# Mutating a minibinder against lumazine synthase

Our target was bacterial 6,7-dimethyl-8-ribityllumazine synthase, an enzyme of riboflavin biosynthesis.

Target sequence: MNRIEANLIAEGLKFAIVSTRWNHFIVDRLVEGAELAFVQHGGRSEDLDHYLAPGSYEVPLIARRLAESGRYDAVVCLGAVIKGDTDHYDFVAGGAANGILNTSLHTGVPVAFGVLTTDTVEQAMNRAGIKAGNKGAEAVLAMVETVNLLRQV

Starting binder: PSPEIRREIAALEAQAEALEEIRRKPYARWKATSDGRESDELEAQVIAIDGEVLPLLKAVQELQKL

The two are predicted to dock like this:
């Protein structure tokens, strides 16, 4: 069996980040982690474009337009849903993910779904840059690896 | 929520935003440093700031239910 693996070198890549406005204190930390990880792996901060979406319904539409634009190697969608936020919890987790998967398959441009879904604010903070890592960083690095792998296929 | 509750939420969010600004540089340096001593000191600073942010965000969440 021949194993084909990609590296995590972000040099020369250009990404779009789409984040949601709600829970913005958590989401801003995800964006920070994403930028830091991209730069630490050889990317340039000026090669990240950040788009702030009004809400979760708009994310798949914005991500699709960005993926279709030909300007980006990948699109990274970042958000946070905490139990007790209005009645969006299950809807956002399912609806946005399906739209993002459909966008990636339709355009051939990888689109990451880096949305935290947690029961508490503390759980969300822990996954946005403290003890449990940073989901935004993880999403960006997953896209760096995916882009580099796709270039070998 | 009432106008009073909305004003209270805005005040708590302003406090959290001020702490986020203070946190930005220590966090970025913590992730960049390879010096173990500096890393431990910066991690402690970030954790201390988060200890102040967490109750503000919990209070906002509770007020949003009213």
């Amino acid at each position: 069996m021949n194993r084909i693996e990609a590296n995590l070198i972000a040099e020369g890549l250009k990404f779009a980040i789409v984040s949601t406005r709600w829970n913005h204190f958590i989401v801003d930390r995800l964006v920070e982690g994403a930028e830091l990880a991209f730069v630490q792996h050889g990317g340039r901060s000026e090669d990240l474009d950040h788009y702030l979406a009004p809400g979760s319904y708009e994310v798949p539409l914005i991500a699709r337009r960005l993926a279709e634009s030909g300007r980006y190697d990948a699109v990274v969608c970042l958000g946070a849903v905490i139990k007790g936020d209005t009645d969006h919890y299950d809807f956002v987790a399912g609806g946005a993910a399906n739209g993002i998967l459909n966008t990636s398959l339709h355009t051939g441009v990888p689109v990451a779904f880096g949305v935290l879904t947690t029961d508490t604010v503390e759980q969300a903070m822990n996954r946005a840059g403290i003890k449990a890592g940073n989901k935004g960083a993880e999403a960006v690095l997953a896209m760096v690896e995916t882009v580099n792998l796709l270039r070998q296929v | 929520p009432s106008p009073e509750i909305r004003r209270e939420i805005a005040a708590l969010e302003a406090q959290a935003e001020a702490l986020e600004e203070i946190r930005r540089k220590p966090y970025a340096r913590w992730k960049a440093t390879s010096d173990g001593r500096e890393s431990d000191e910066l991690e402690a600073q970030v954790i201390a700031i988060d200890g102040e942010v967490l109750p503000l965000l919990k209070a906002v969440q509770e007020l949003q239910k009213l």

The target's site was mostly helical, with hydrophobic F25, L36, V121, M125 and loop residue I130 among charged R29, E32, E35 and E122. The 66-residue binder met it with helix 1 (including positions 13 to 31) and helix 2 (including 43 to 64).

All structures and binding effects here were computed, and none was measured. Each mutant was built on, and compared with, the best design so far, the incumbent.

## E to L at position 13, E to Q at position 17

Both binder glutamates lay against target F25. Predicted binding was unchanged. L13 grazed target H24 and Q17 grazed F25, suggesting the original packing added little.

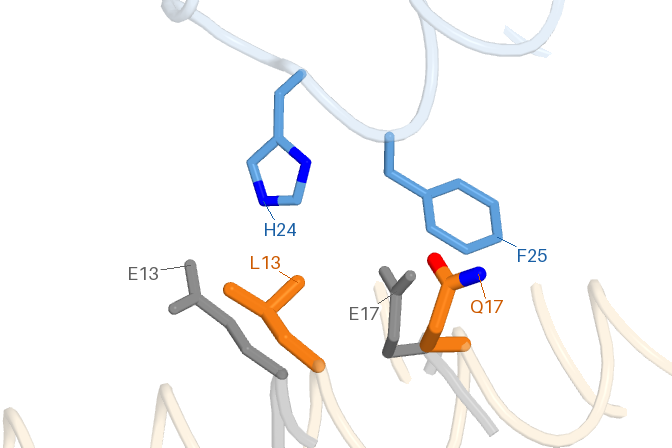
E to L at position 13 and E to Q at 17 near H24 and F25, with old side chains gray, new ones orange and target residues blue. Throughout, dashed lines are the polar contacts of just the one model drawn; the text follows the consensus of the predictions, so the two can differ.

## E to R at position 13, E to T at 20, R to K at 23

Binder E13 and E20 touched target F25, while E20 and R23 formed salt bridges with target R29 and E32, respectively. Predicted affinity fell sharply. No reliable pose emerged, perhaps because those charge pairs were disturbed.

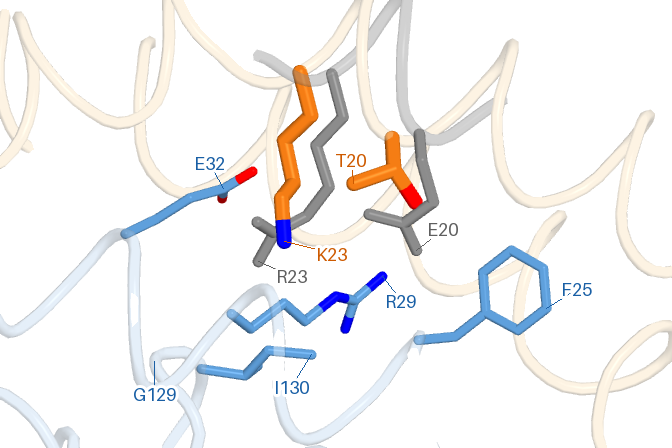
R to K at position 23 and E to T at 20, near target F25, R29 and E32.

## E to N at position 13, A to W at 28

Binder E13 contacted target F25, and A28 contacted L36. The pair was predicted to be harmless. N13 kept F25, while W28 hydrogen-bonded to target E32 and covered E35 and L36. Extra contact brought no evident reward.

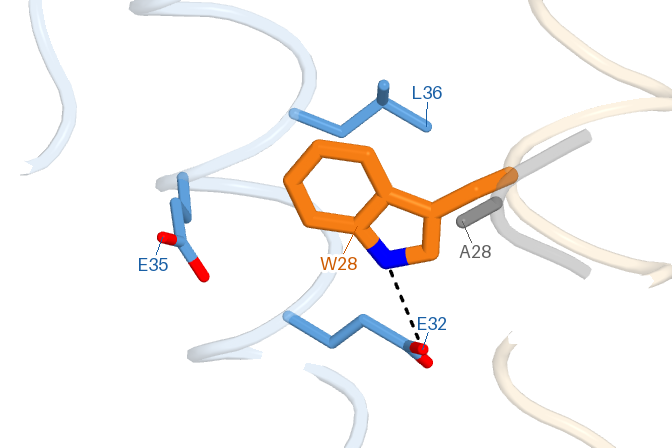
A to W at position 28, beside target E32, E35 and L36.

## R to K at position 23, D to E at 50

Binder R23 paired with target E32, and D50 with R29. Predicted binding was greatly reduced, with no trustworthy pose. Both charges were preserved, so side-chain length and shape probably mattered.

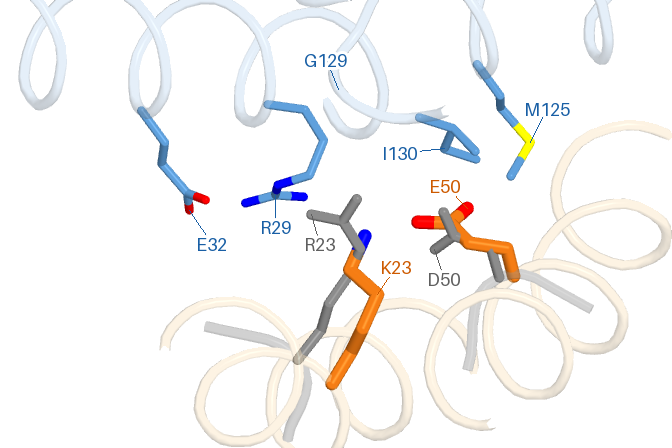
D to E at position 50 and R to K at 23, near target R29 and E32.

## L to F at position 54

Binder L54 nestled against target V121, E122 and M125. This mutation was predicted to be harmful. F54 lost V121, suggesting that a rigid ring fitted less well than branched leucine.

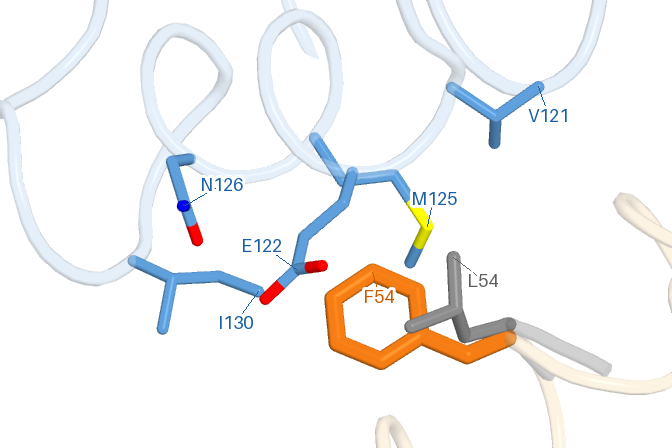
L to F at position 54, beside target V121, E122 and M125.

## Q to E at position 61

Binder Q61 only brushed target I82, K83 and V121. Predicted affinity held steady. E61 settled against V121 and binder K58 paired with target E122, without apparent benefit.

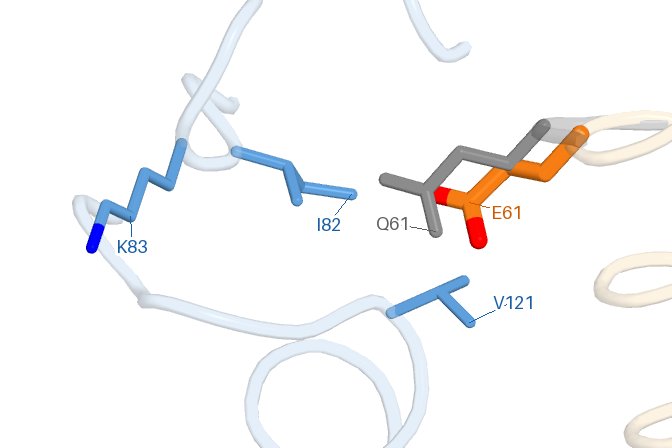
Q to E at position 61, near target I82, K83 and V121.

## R to Q at position 23, L to Y at 54

Binder R23 bridged to target E32, and L54 touched V121, E122 and M125. A steep fall in predicted affinity followed, with no dependable pose. The lost charge, the bulkier ring, or both could have been responsible.

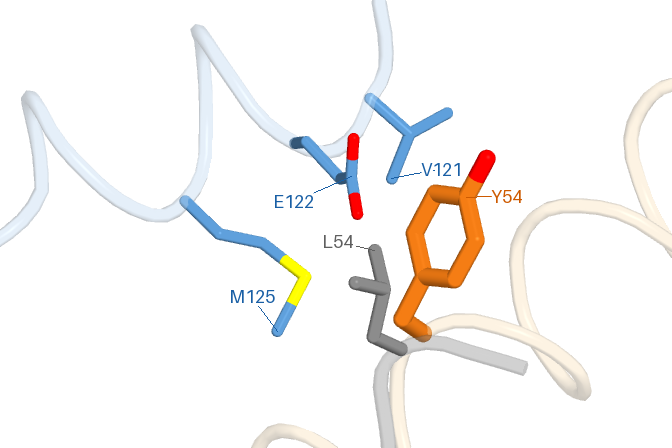
L to Y at position 54, near target V121, E122 and M125.

## E to K at position 13

Binder E13 rested on target F25. Reversing its charge left predicted binding unchanged. K13 touched the same ring, so charge seemed unimportant here. The starting design remained the incumbent.

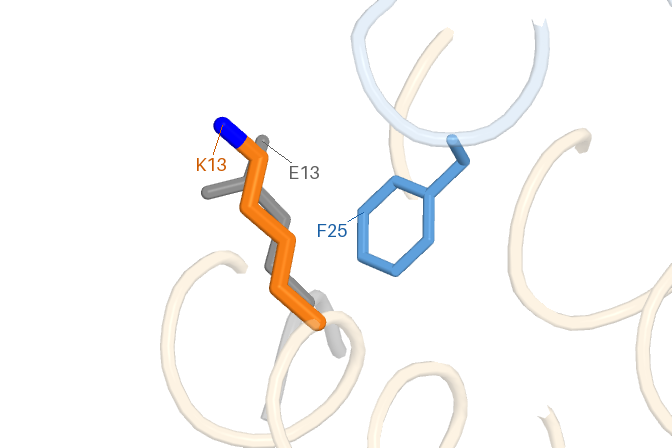
E to K at position 13, beside target F25.

## Y to L at position 27, K to Q at 58

Binder Y27 covered target E32, L36 and G129, while K58 skimmed E122. Predicted binding improved, giving a new incumbent. L27 retained only E32 and Q58 made little contact, but binder W30 now reached target L36 and I130. The smaller leucine may have let this stretch reseat, although neither mutation was tested alone.

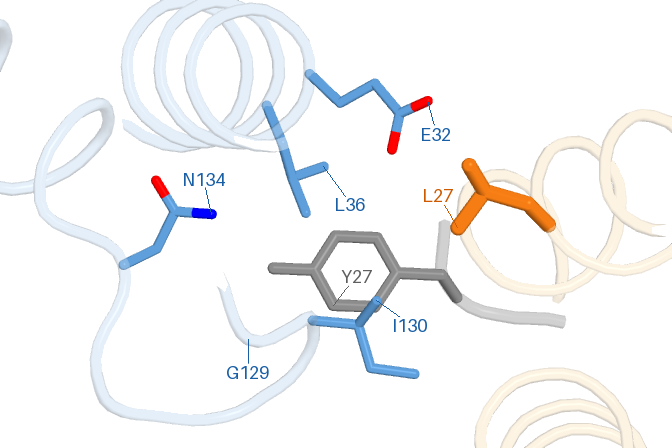
Y to L at position 27, near target E32, L36 and I130.

## Q to E at position 61, on the L27 and Q58 background

Binder Q61 now hydrogen-bonded to the backbone of target K83. Here the mutation was predicted to be helpful, and it was kept. E61 lay against target V121 and hydrogen-bonded to its backbone. That bond, absent in the earlier attempt, may explain the difference.

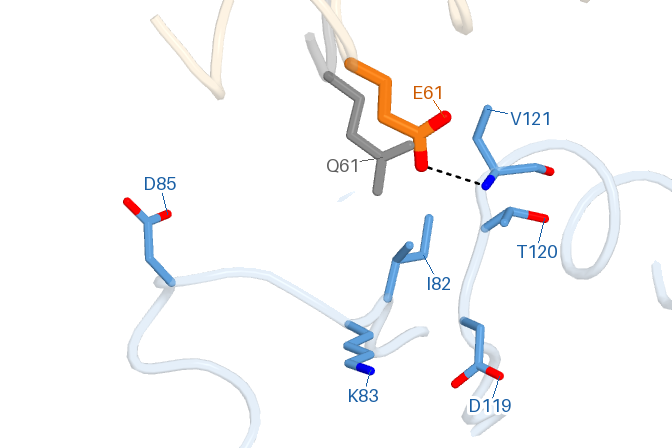
Q to E at position 61, near target K83 and V121.

## L to V at position 57, E to N at 61

Binder L57 spanned target F25 and V121, and E61 held the V121 backbone. Predicted affinity fell. V57 kept both partners, while N61 bonded to target D85 instead. Shallower packing or the lost backbone bond could account for the decline.

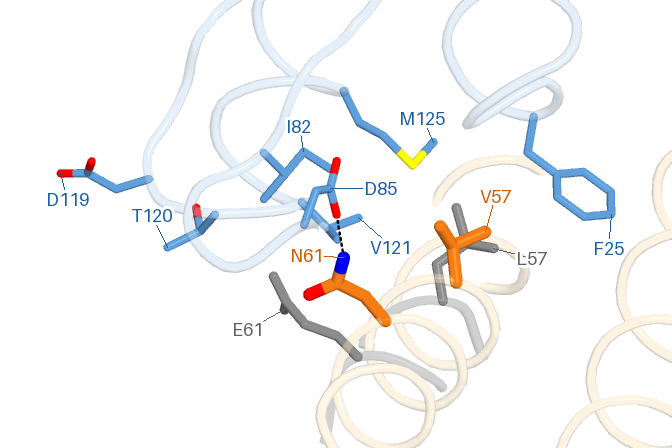
E to N at position 61 and L to V at 57, near target F25, D85 and V121.

## E to Y at position 17, L to F at 54, L to A at 57

Binder E17 hydrogen-bonded to target H24, L54 touched V121, E122 and M125, and L57 touched F25 and V121. Predicted binding was reduced. Y17 kept H24, but the binder shifted, F54 and A57 reached target I26, and E61 left V121. Redistributing the bulk probably disrupted the fit.

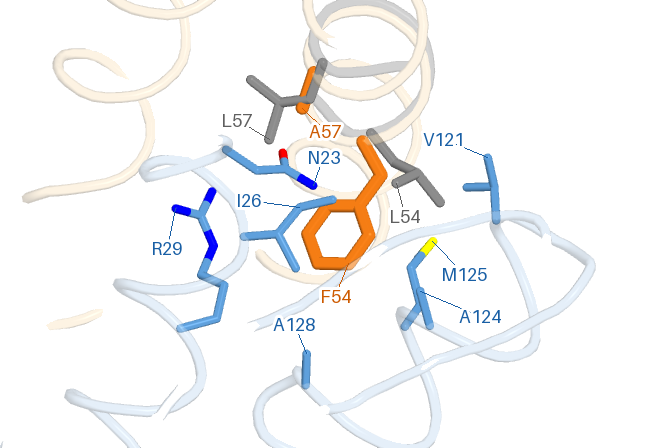
L to F at position 54 and L to A at 57, near target I26, V121 and M125, with the old binder overlaid on the new pose.

## K to R at position 31, E to D at 43, I to L at 47

Binder K31 paired with target E35, while E43 and I47 leaned on I130. The combination was predicted to be very harmful. R31 kept its salt bridge and added contacts, but D43, L47, W30 and V46 largely or wholly let go of target I130. Uncovering that hydrophobic residue was the likely cost.

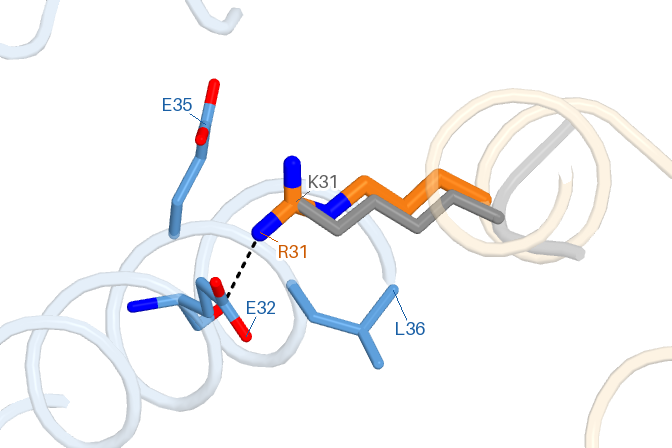
K to R at position 31, beside target E32, E35 and L36.

## E to S at position 17, V to Y at 53

Binder E17 engaged target H24 and F25, while V53 just reached R29. Predicted affinity dropped steeply, leaving no credible pose. Tyrosine may have crowded the interface, though serine's contribution was unresolved.

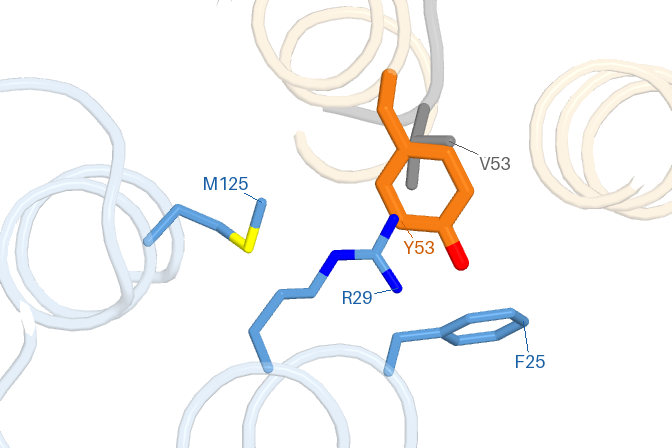
V to Y at position 53, near target F25, R29 and M125.

## L to G at position 27, E to P at 43, E to R at 61

Binder L27, E43 and E61 touched target E32, I130 and V121, respectively. Predicted binding was much reduced. G27 and P43 made no lasting contact, and the pose shifted, with R61 bridging to target D85. Glycine and proline may also have destabilized the helices.

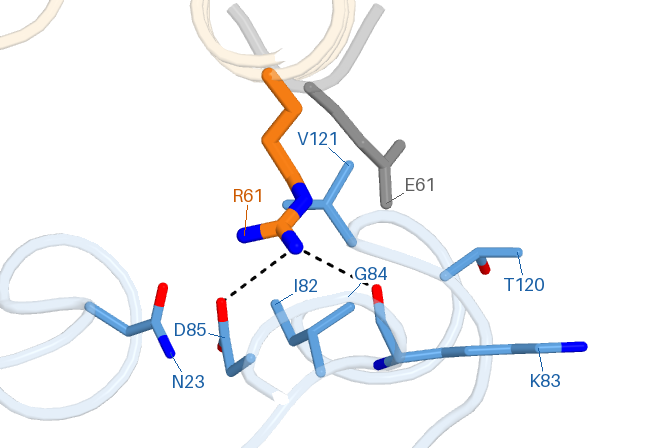
E to R at position 61, near target K83, D85 and V121.

## W to Y at position 30, Q to K at 58, Q to R at 64

Binder W30 covered target L36 and I130, Q58 grazed V121 and E122, and Q64 had no steady partner. Predicted affinity rose, and this mutant became the incumbent. Y30 preserved the packing and R64 stayed free. Restored K58 formed a salt bridge with target E122, a plausible but unisolated contributor.

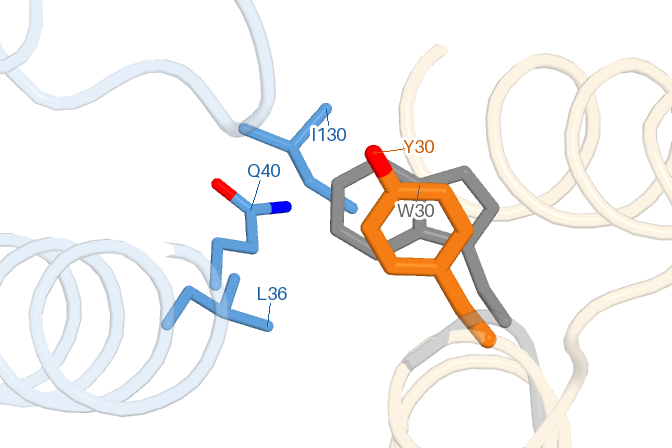
W to Y at position 30, near target L36 and I130.

## E to D at position 17, E to F at 20

Binder E17 bonded to target H24, E20 paired with R29, and both touched F25. The prediction was a large loss of binding. D17 kept its contacts, whereas F20 lay against target D28 and R29 without the salt bridge or F25 contact, pointing to position 20 as the likelier cause.

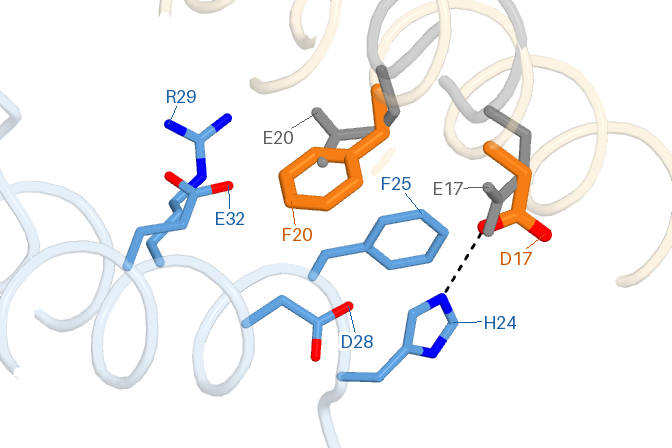
E to F at position 20 and E to D at 17, near target H24, F25 and R29.

## V to I at position 46, P to G at 55

Binder V46 touched target I130, while P55 had no stable contact. Predicted binding improved, and both mutations were kept. I46 stayed on I130, G55 remained unengaged, and binder L54 regained target V121, lost in the previous incumbent. Fuller packing or removing a helical proline could have helped.

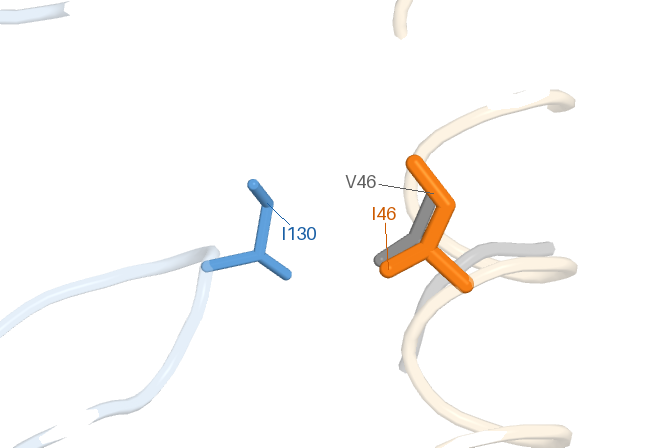
V to I at position 46, beside target I130.

## What this target wanted

That last mutant was the best overall, with far better predicted binding than the start and a confidently modelled interface. It carried L27, Y30, I46, G55, E61 and R64.

Final binder: PSPEIRREIAALEAQAEALEEIRRKPLARYKATSDGRESDELEAQIIAIDGEVLGLLKAVEELRKL

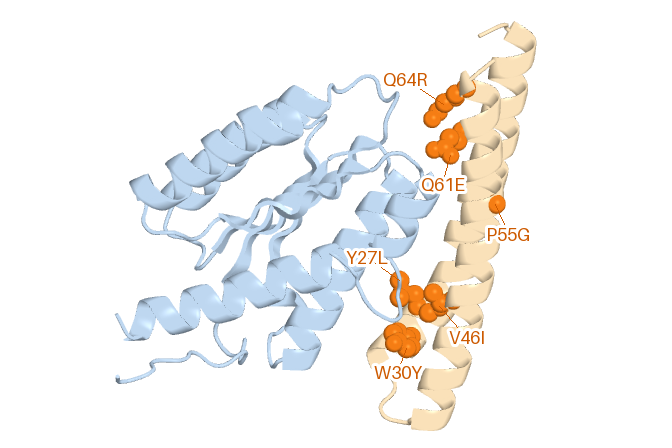
The final complex, target pale blue and binder pale orange, with side chains differing from the start as orange spheres.

The predictions favored branched hydrophobic side chains on helix 2: binder L54 and L57 over the target's F25, V121 and M125 patch, and I46 and I47 around I130, joined by Y30 from helix 1.

They also favored matched charges, with binder E20 and D50 facing target R29, R23 facing E32, K31 facing E35, and K58 facing E122. Binder E61 added a bond to the V121 backbone, while position 13 tolerated varied chemistry.

The predictions argued against aromatic rings at binder position 54, uncovering target I130, and disturbing the salt bridges at R29 and E32, even conservatively. Much of that evidence came from combined mutations, so individual roles remained inferences.